Designing a minibinder against protoporphyrinogen IX dehydrogenase

The target was protoporphyrinogen IX dehydrogenase [quinone] from Ferrimonas.

Target sequence: MPGVLIVYMSRRGHTARVTRTIMRTIQAQGTECDMMDVVEAKHEGIDWDKYHTVVVGAPVLYGNFDDTVWEFIEKHRSELEARNNAFFCLSVVARNPAKATVEGNRYMQKFTAKSPWKPNLLKVFAGKVDYPNWGFWDSLSIKFIMKMTKGPTDPNTVIDYTDWDEVEAFSLAVNEMSQEG

Starting binder sequence: DFLREILRAIADFLRFVEAFIRFFFEEISDDDDPDSPEDREAFREILAMALDQLKEQIEELIKKEKEKQ

Predicted starting complex, target first:
């Protein structure tokens, strides 16, 4: 039975944690689901015949997505389009509910305008702030966003803004989508 | 070596500045008030922190190199 594949990019570990939660939720429904880091997918390749559904996930970094994410989408557009597919992102501005929608999140709007692939399902999740565990440059980039959006900039700030009920709901939506086609 | 470490510190700084400038102008490009005092202050503050970090990194590398001599 064809399964679900989640390909993700994670810089700080939180996207990987969200991805793992999605995978385990789908597995709990009785659906086979694997996850691959985008670098692992590039080097090892993907056995596309195993998967009927593919999900791509990545954090917003500096108002964009990492080049490896774009390279993956461009290289594998036909495989993505041939399957049920979804894209999700993590964005610290999505801690504001108005920015946690595709319509209200500027970075998802930029994604939809730029991407050659038009995902069947799109989702924005709020991310995590963990300044003590980040390097200087990563912390500085998020502090800038926080100053622009009136968020916390105290260097000891650790806040998980992710709505894990929304992660579960997305996982169930992906599982339902995987059963339709 | 010392020269490679200096070049790496400069490269990290320039990579941040490029992304930072691009991100800042993208955030204000759809705004009818592109010259907000608060946005300019945030920009200056972040750039000053980046410059201070580069300066501290270079000073530390110079200090380490002198200690080897």
């Amino acid at each position: 039975m064809p399964g679900v594949l989640i390909v993700y990019m994670s810089r700080r570990g939180h996207t990987a944690r969200v991805t793992r939660t999605i995978m385990r939720t789908i597995q709990a429904q009785g659906t086979e689901c694997d996850m691959m880091d985008v670098v692992e997918a590039k080097h090892e390749g993907i056995d596309w015949d195993k998967y009927h559904t593919v999900v791509v996930g990545a954090p917003v970094l500096y108002g964009n997505f990492d080049d490896t994410v774009w390279e993956f989408i461009e290289k594998h557009r036909s495989e993505l389009e041939a399957r049920n597919n979804a894209f999700f992102c993590l964005s610290v501005v999505a801690r504001n509910p108005a920015k946690a929608t595709v319509e209200g999140n500027r970075y998802m709007q930029k994604f939809t305008a730029k991407s050659p692939w038009k995902p069947n399902l799109l989702k924005v999740f709020a991310g995590k702030v963990d300044y003590p565990n980040w390097g200087f440059w990563d912390s500085l980039s998020i502090k800038f966003i926080m100053k622009m959006t009136k968020g916390p900039t105290d260097p000891n700030t650790v806040i998980d803004y992710t709505d894990w009920d929304e992660v579960e709901a997305f996982s169930l939506a992906v599982n339902e989508m995987s059963q339709e086609g | 070596d010392f020269l490679r470490e200096i070049l790496r510190a400069i490269a990290d700084f320039l990579r941040f500045v490029e992304a930072f400038i691009r991100f800042f102008f993208e955030e204000i490009s759809d705004d009818d008030d592109p010259d907000s005092p608060e946005d300019r202050e945030a920009f200056r503050e972040i750039l000053a922190m980046a410059l201070d970090q580069l300066k501290e990194q270079i000073e530390e590398l110079i200090k380490k190199e002198k200690e080897k001599q």

Nothing was measured at the bench; all structures and effects on binding are a model's predictions.

The first variant carried F24→W, which was likely neutral for binding relative to the starting design. In the binder's first helix, F24 lay against the target's F144 and M148, and tryptophan kept the same partners. The larger ring seemed to fit without finding anything new, so the starting design remained the baseline.

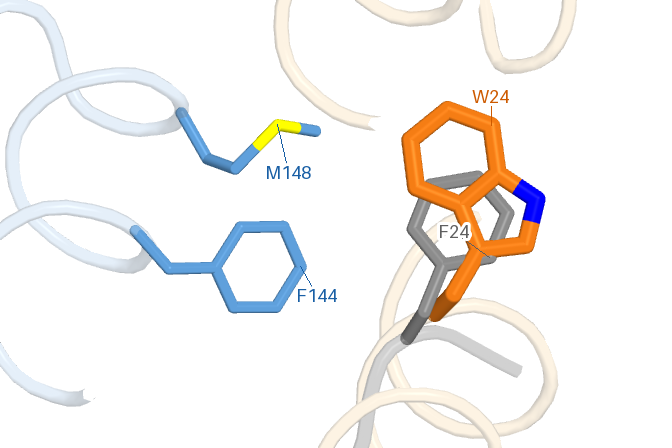
F24→W beside target F144 and M148, with the old side chain in gray, the new one in orange and target residues in blue. Dashes in these pictures mark polar contacts in a single prediction; a bond that most other predictions lack is treated as absent in the text.

According to the model, F20→A appeared to boost binding greatly. This first-helix position touched the target's F144 both before and after, but its neighbors shifted. Binder R15 reached target Y62, E26 settled against target R106, and F23 left target Y107 while gaining M148; binder F24 lost target F144. Removing a bulky ring may have let the helix seat itself better around F144. This variant became the baseline.

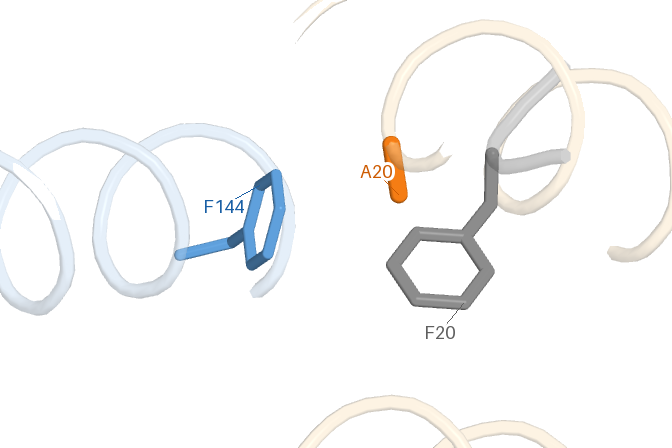
F20→A beside target F144.

The F23→L variant was predicted to bind worse and was dropped. From the first helix, F23 spread across the target's V93, F144, I145, M148 and T149. Leucine kept F144 and I145 but traded the rest for G63 and Y107, while binder E27 lost its salt bridge to target K99. Both side chains are hydrophobic, so the broad ring was probably what suited this patch.

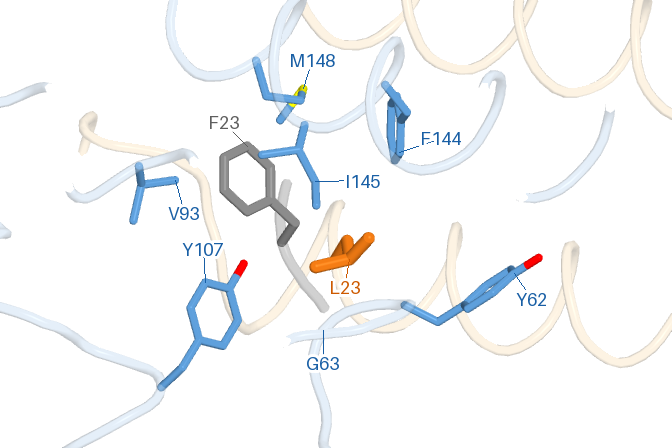
F23→L among target Y62, G63, V93, Y107, F144, I145 and M148.

For D12→Y with F43→Y, the bottom line was much poorer predicted binding, and neither was kept. Position 12 in the first helix still touched the target's W137, and position 43 in the second still touched its F144. Binder R22 came close to target K110, pairing two positive charges. A hydroxyl at 43 might also have been costly to bury, but the contacts did not single out a cause.

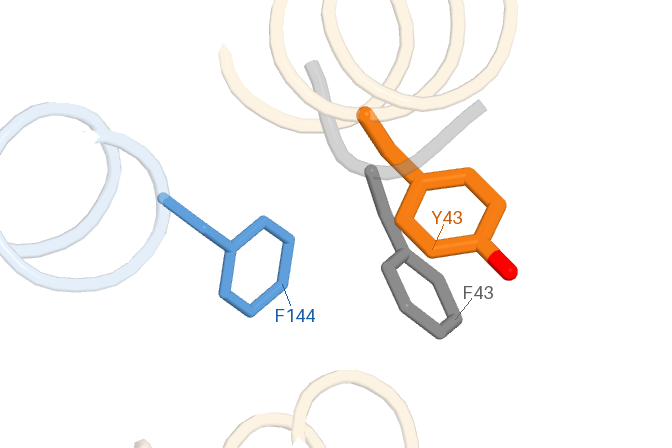
F43→Y beside target F144.

What E27→N with L54→Y produced was essentially unaltered predicted binding. In the first helix, E27 had formed salt bridges with the target's K99 and R106, whereas uncharged asparagine held no lasting contact. Position 54, in the second helix, only grazed target W137 with either side chain. Binder R22 gained a hydrogen bond to the backbone of target Y62, and binder F24 regained target F144, perhaps offsetting the loss. The baseline stayed.

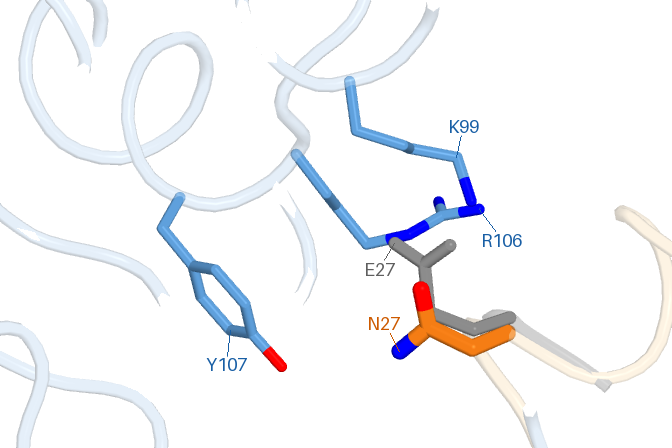
E27→N near target K99, R106 and Y107.

Together, F43→L and M49→Y were likely beneficial for binding. Both sit in the second helix. Leucine preserved the contact with the target's F144, and tyrosine reached target F136 as well as the L140 that methionine had touched. Binder Q57 now rested on target W137 and hydrogen bonded to it, while binder Q53 let go of that residue. Wider coverage of this hydrophobic surface plausibly helped, though neither edit was tried alone. Both entered the baseline.

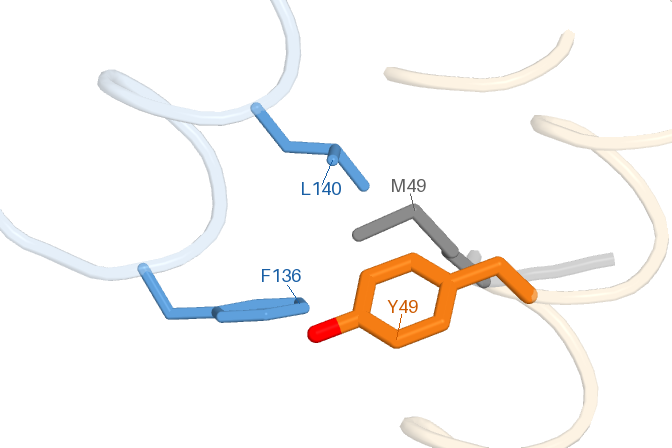
M49→Y beside target F136 and L140.

In the model, F16→W with I46→L appeared to compromise binding severely. In the baseline, first-helix F16 lay against the target's W137, L140 and S141, and second-helix I46 against its L140 and F144. The variant could not be placed reliably on the target, leaving no new contacts to interpret. Tryptophan may have crowded a snug site, but leucine's different branching could also have mattered. The pair was discarded.

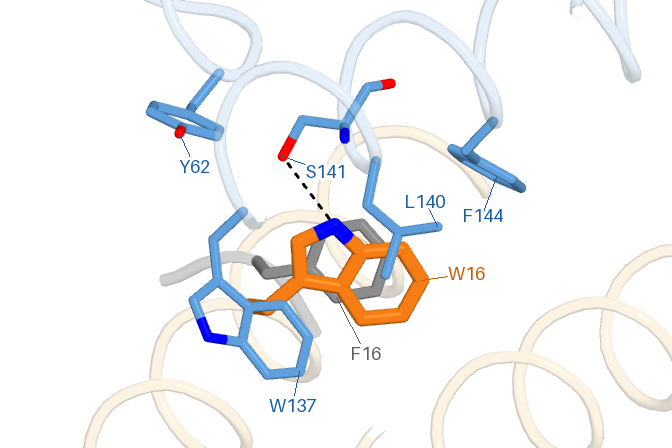
F16→W among target Y62, W137, L140, S141 and F144.

The L43→Q variant was predicted to bind far worse and was set aside. Leucine had rested on the target's F144, but glutamine made no persistent target contact. The second helix also rearranged its contacts: binder D39 lost target M148, I46 lost target L140, and Y49 lost target F136, with gains elsewhere apparently insufficient. This lone edit suggested that position 43 needs a nonpolar side chain, which would also fit the earlier result with tyrosine.

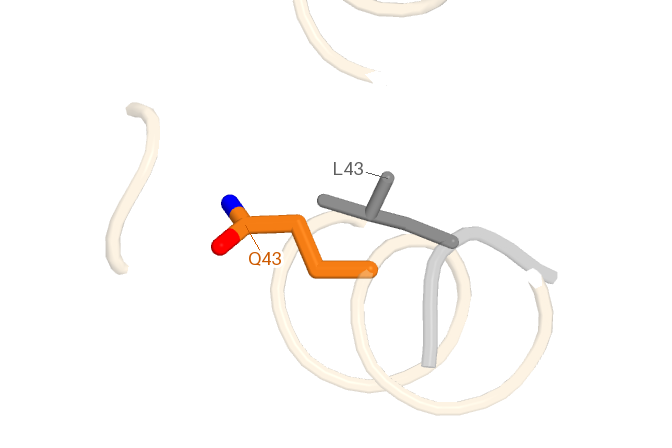
L43→Q with the old binder laid onto the new pose, and no target residue close enough to be drawn.

The bottom line on R15→H with E27→N was much poorer computed binding, so the baseline held. In the first helix, R15 had leaned on the target's Y62, despite lying near the like-charged target R11; histidine hardly reached Y62. N27 touched target M148 in place of the K99 and R106 salt bridges, and new bridges from binder D30 and E45 did not rescue the variant. Since E27→N had been tolerated earlier, suspicion fell on histidine, although the baseline and the accompanying edit had both differed then.

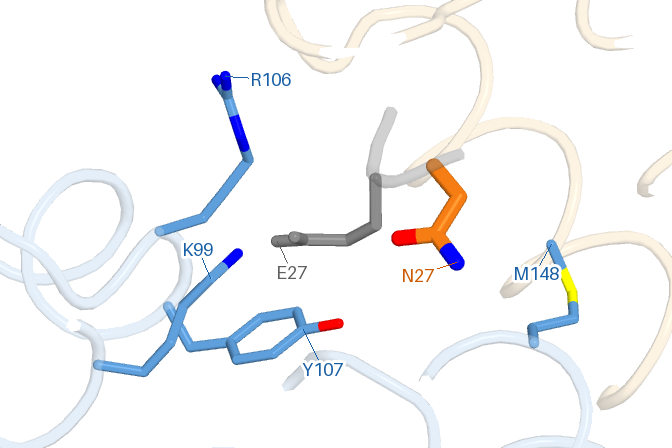
E27→N near target K99, R106, Y107 and M148.

What E38→K with Q57→K produced was far weaker predicted binding, and both were rejected. Of these second-helix residues, E38 had no regular target contact, while Q57 lay against the target's W137 and hydrogen bonded to it. The model found no dependable arrangement for the new complex. Losing that bond, or adding positive charge opposite a site bearing several lysines and arginines, could have been responsible.

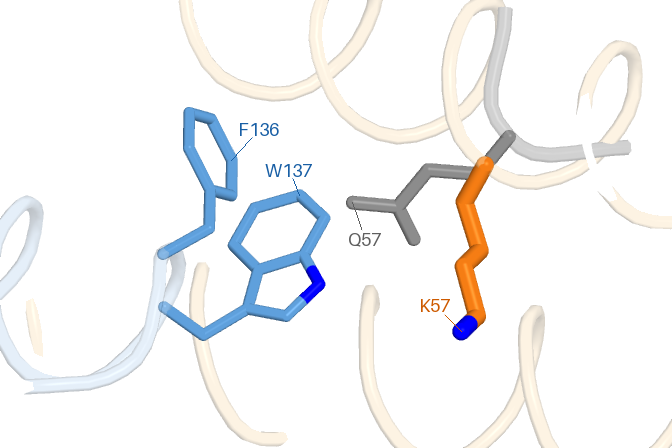
Q57→K near target F136 and W137, with the variant laid onto the earlier design's pose.

Relative to the baseline, Y49→R with A50→I was likely very detrimental to binding. On the second helix, Y49 had covered the target's F136 and L140, and A50 had sat against its W137. The variant's position on the target was too uncertain to give contacts. Arginine put a charge where a ring had met hydrophobic residues, and isoleucine added bulk where a methyl group had sufficed. Either might have disrupted the fit, and neither was carried forward.

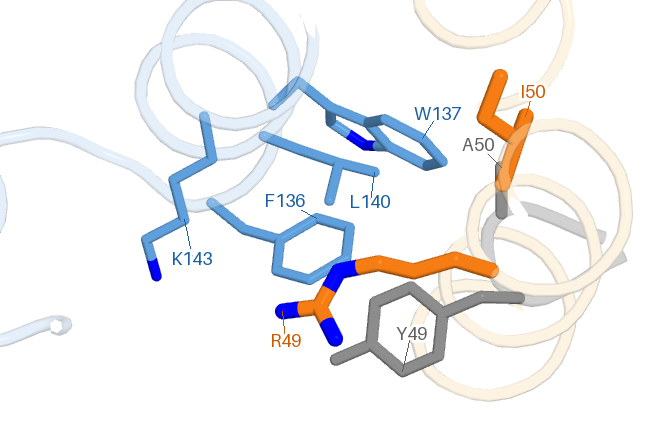
Y49→R and A50→I near target F136, W137, L140 and K143, with the variant laid onto the earlier design's pose.

By the model's account, A19→F with I46→T appeared to boost binding. In the first helix, alanine had touched only the target's Y62, whereas phenylalanine also reached G63, S141 and I145. Threonine at 46 kept target F144 but gave up L140. Binder F16 gained target F144, and binder E45 formed a salt bridge with target K147. The ring plausibly filled unused space, although its contribution could not be separated from threonine's. This pair joined the baseline.

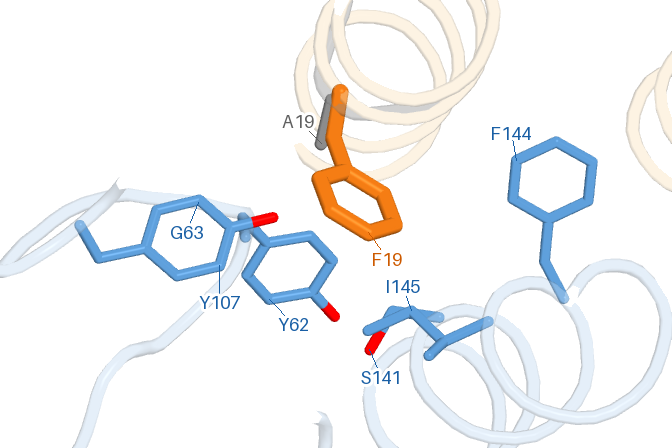
A19→F among target Y62, G63, Y107, S141, F144 and I145.

The variant with E27→I and A50→R was predicted to bind far worse and was dropped. No trustworthy bound structure emerged. Isoleucine could not reproduce E27's salt bridges to the target's K99 and R106, and arginine put a long, charged side chain where A50 had met target W137. Both variants that enlarged position 50 had now fared badly, hinting at limited room, though each carried another edit.

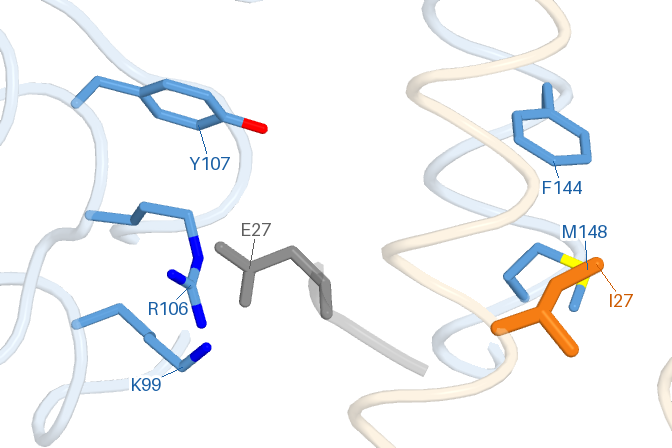
E27→I near target K99, R106, Y107, F144 and M148, with the variant laid onto the earlier design's pose.

For E27→D with L54→F, the bottom line was predicted binding about unaffected. The shorter acid exchanged salt bridges with the target's K99 and R106 for one with K110, still touched R106, and hydrogen bonded to Y107. Phenylalanine at 54 made fuller contact with target W137 than leucine had. The target's cluster of positive residues seemed to offer an acid alternative partners. The baseline was retained.

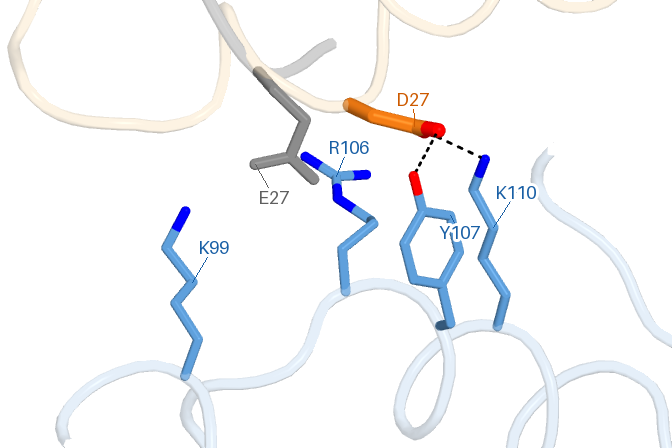
E27→D near target K99, R106, Y107 and K110.

What A42→I produced was little change in predicted binding. From the second helix, alanine touched the target's K147, and isoleucine added F144 and M148. However, binder F16 lost target F144, and binder E45 lost its salt bridge to target K147. Gains at the edited position may have been canceled by these losses, and alanine was kept.

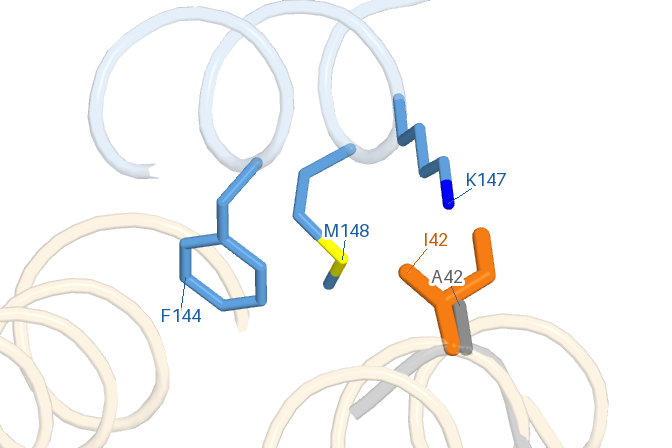
A42→I beside target F144, K147 and M148.

D12→N with L54→F was likely neutral for binding relative to the baseline. Asparagine touched the target's W137 just as aspartate had, suggesting that the charge at 12 was dispensable. Phenylalanine at 54 again rested on W137 without evident benefit. Neither edit was adopted.

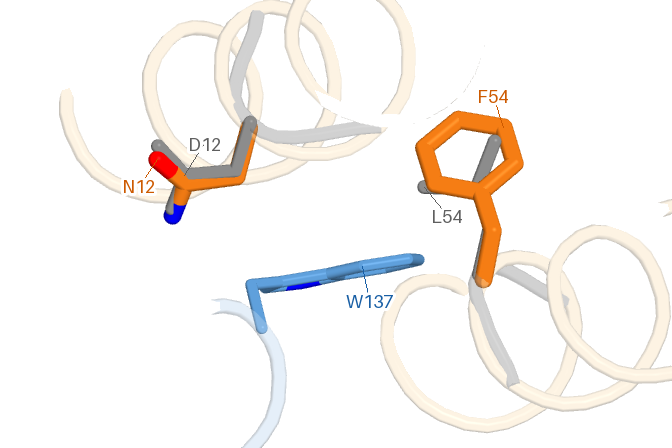
D12→N and L54→F beside target W137.

The best design overall combined A19→F, F20→A, F43→L, I46→T and M49→Y. It was predicted to bind far better than the starting design, and its interface was modeled with confidence.

Final binder sequence: DFLREILRAIADFLRFVEFAIRFFFEEISDDDDPDSPEDREALRETLAYALDQLKEQIEELIKKEKEKQ

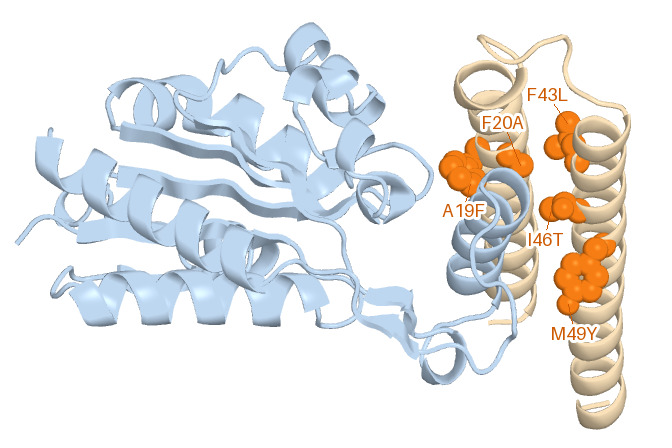
The whole final complex, with the target in pale blue, the binder in pale orange and side chains that differ from the start as orange spheres.

The predictions favored a binder that covers the target's largely hydrophobic helical face, from F136 and W137 through L140, F144 and I145 to M148. On the binder's first helix, that meant phenylalanines at 16, 19 and 23 with a small alanine at 20. On the second, it meant nonpolar leucine at 43, threonine at 46, an aromatic ring at 49, alanine at 50 and a glutamine at 57 that hydrogen bonds to target W137. The evidence was clearest for 20, 23 and 43, which were each edited alone; the other preferences came from paired edits.

Around that core, the favored design kept R15 against target Y62 and placed acids at 26, 27 and 45 opposite target K99, R106, K110 and K147, though the salt bridges from 27 could be rearranged or, in one variant, lost without evident cost. The predictions argued against a bulky ring at 20, leucine at 23 and a polar side chain at 43, and more tentatively against enlarging 16 or 50, shortening 15, or putting positive charge at 38, 49 or 57. Larger side chains at 24, 42 and 54 were tolerated but brought no predicted gain.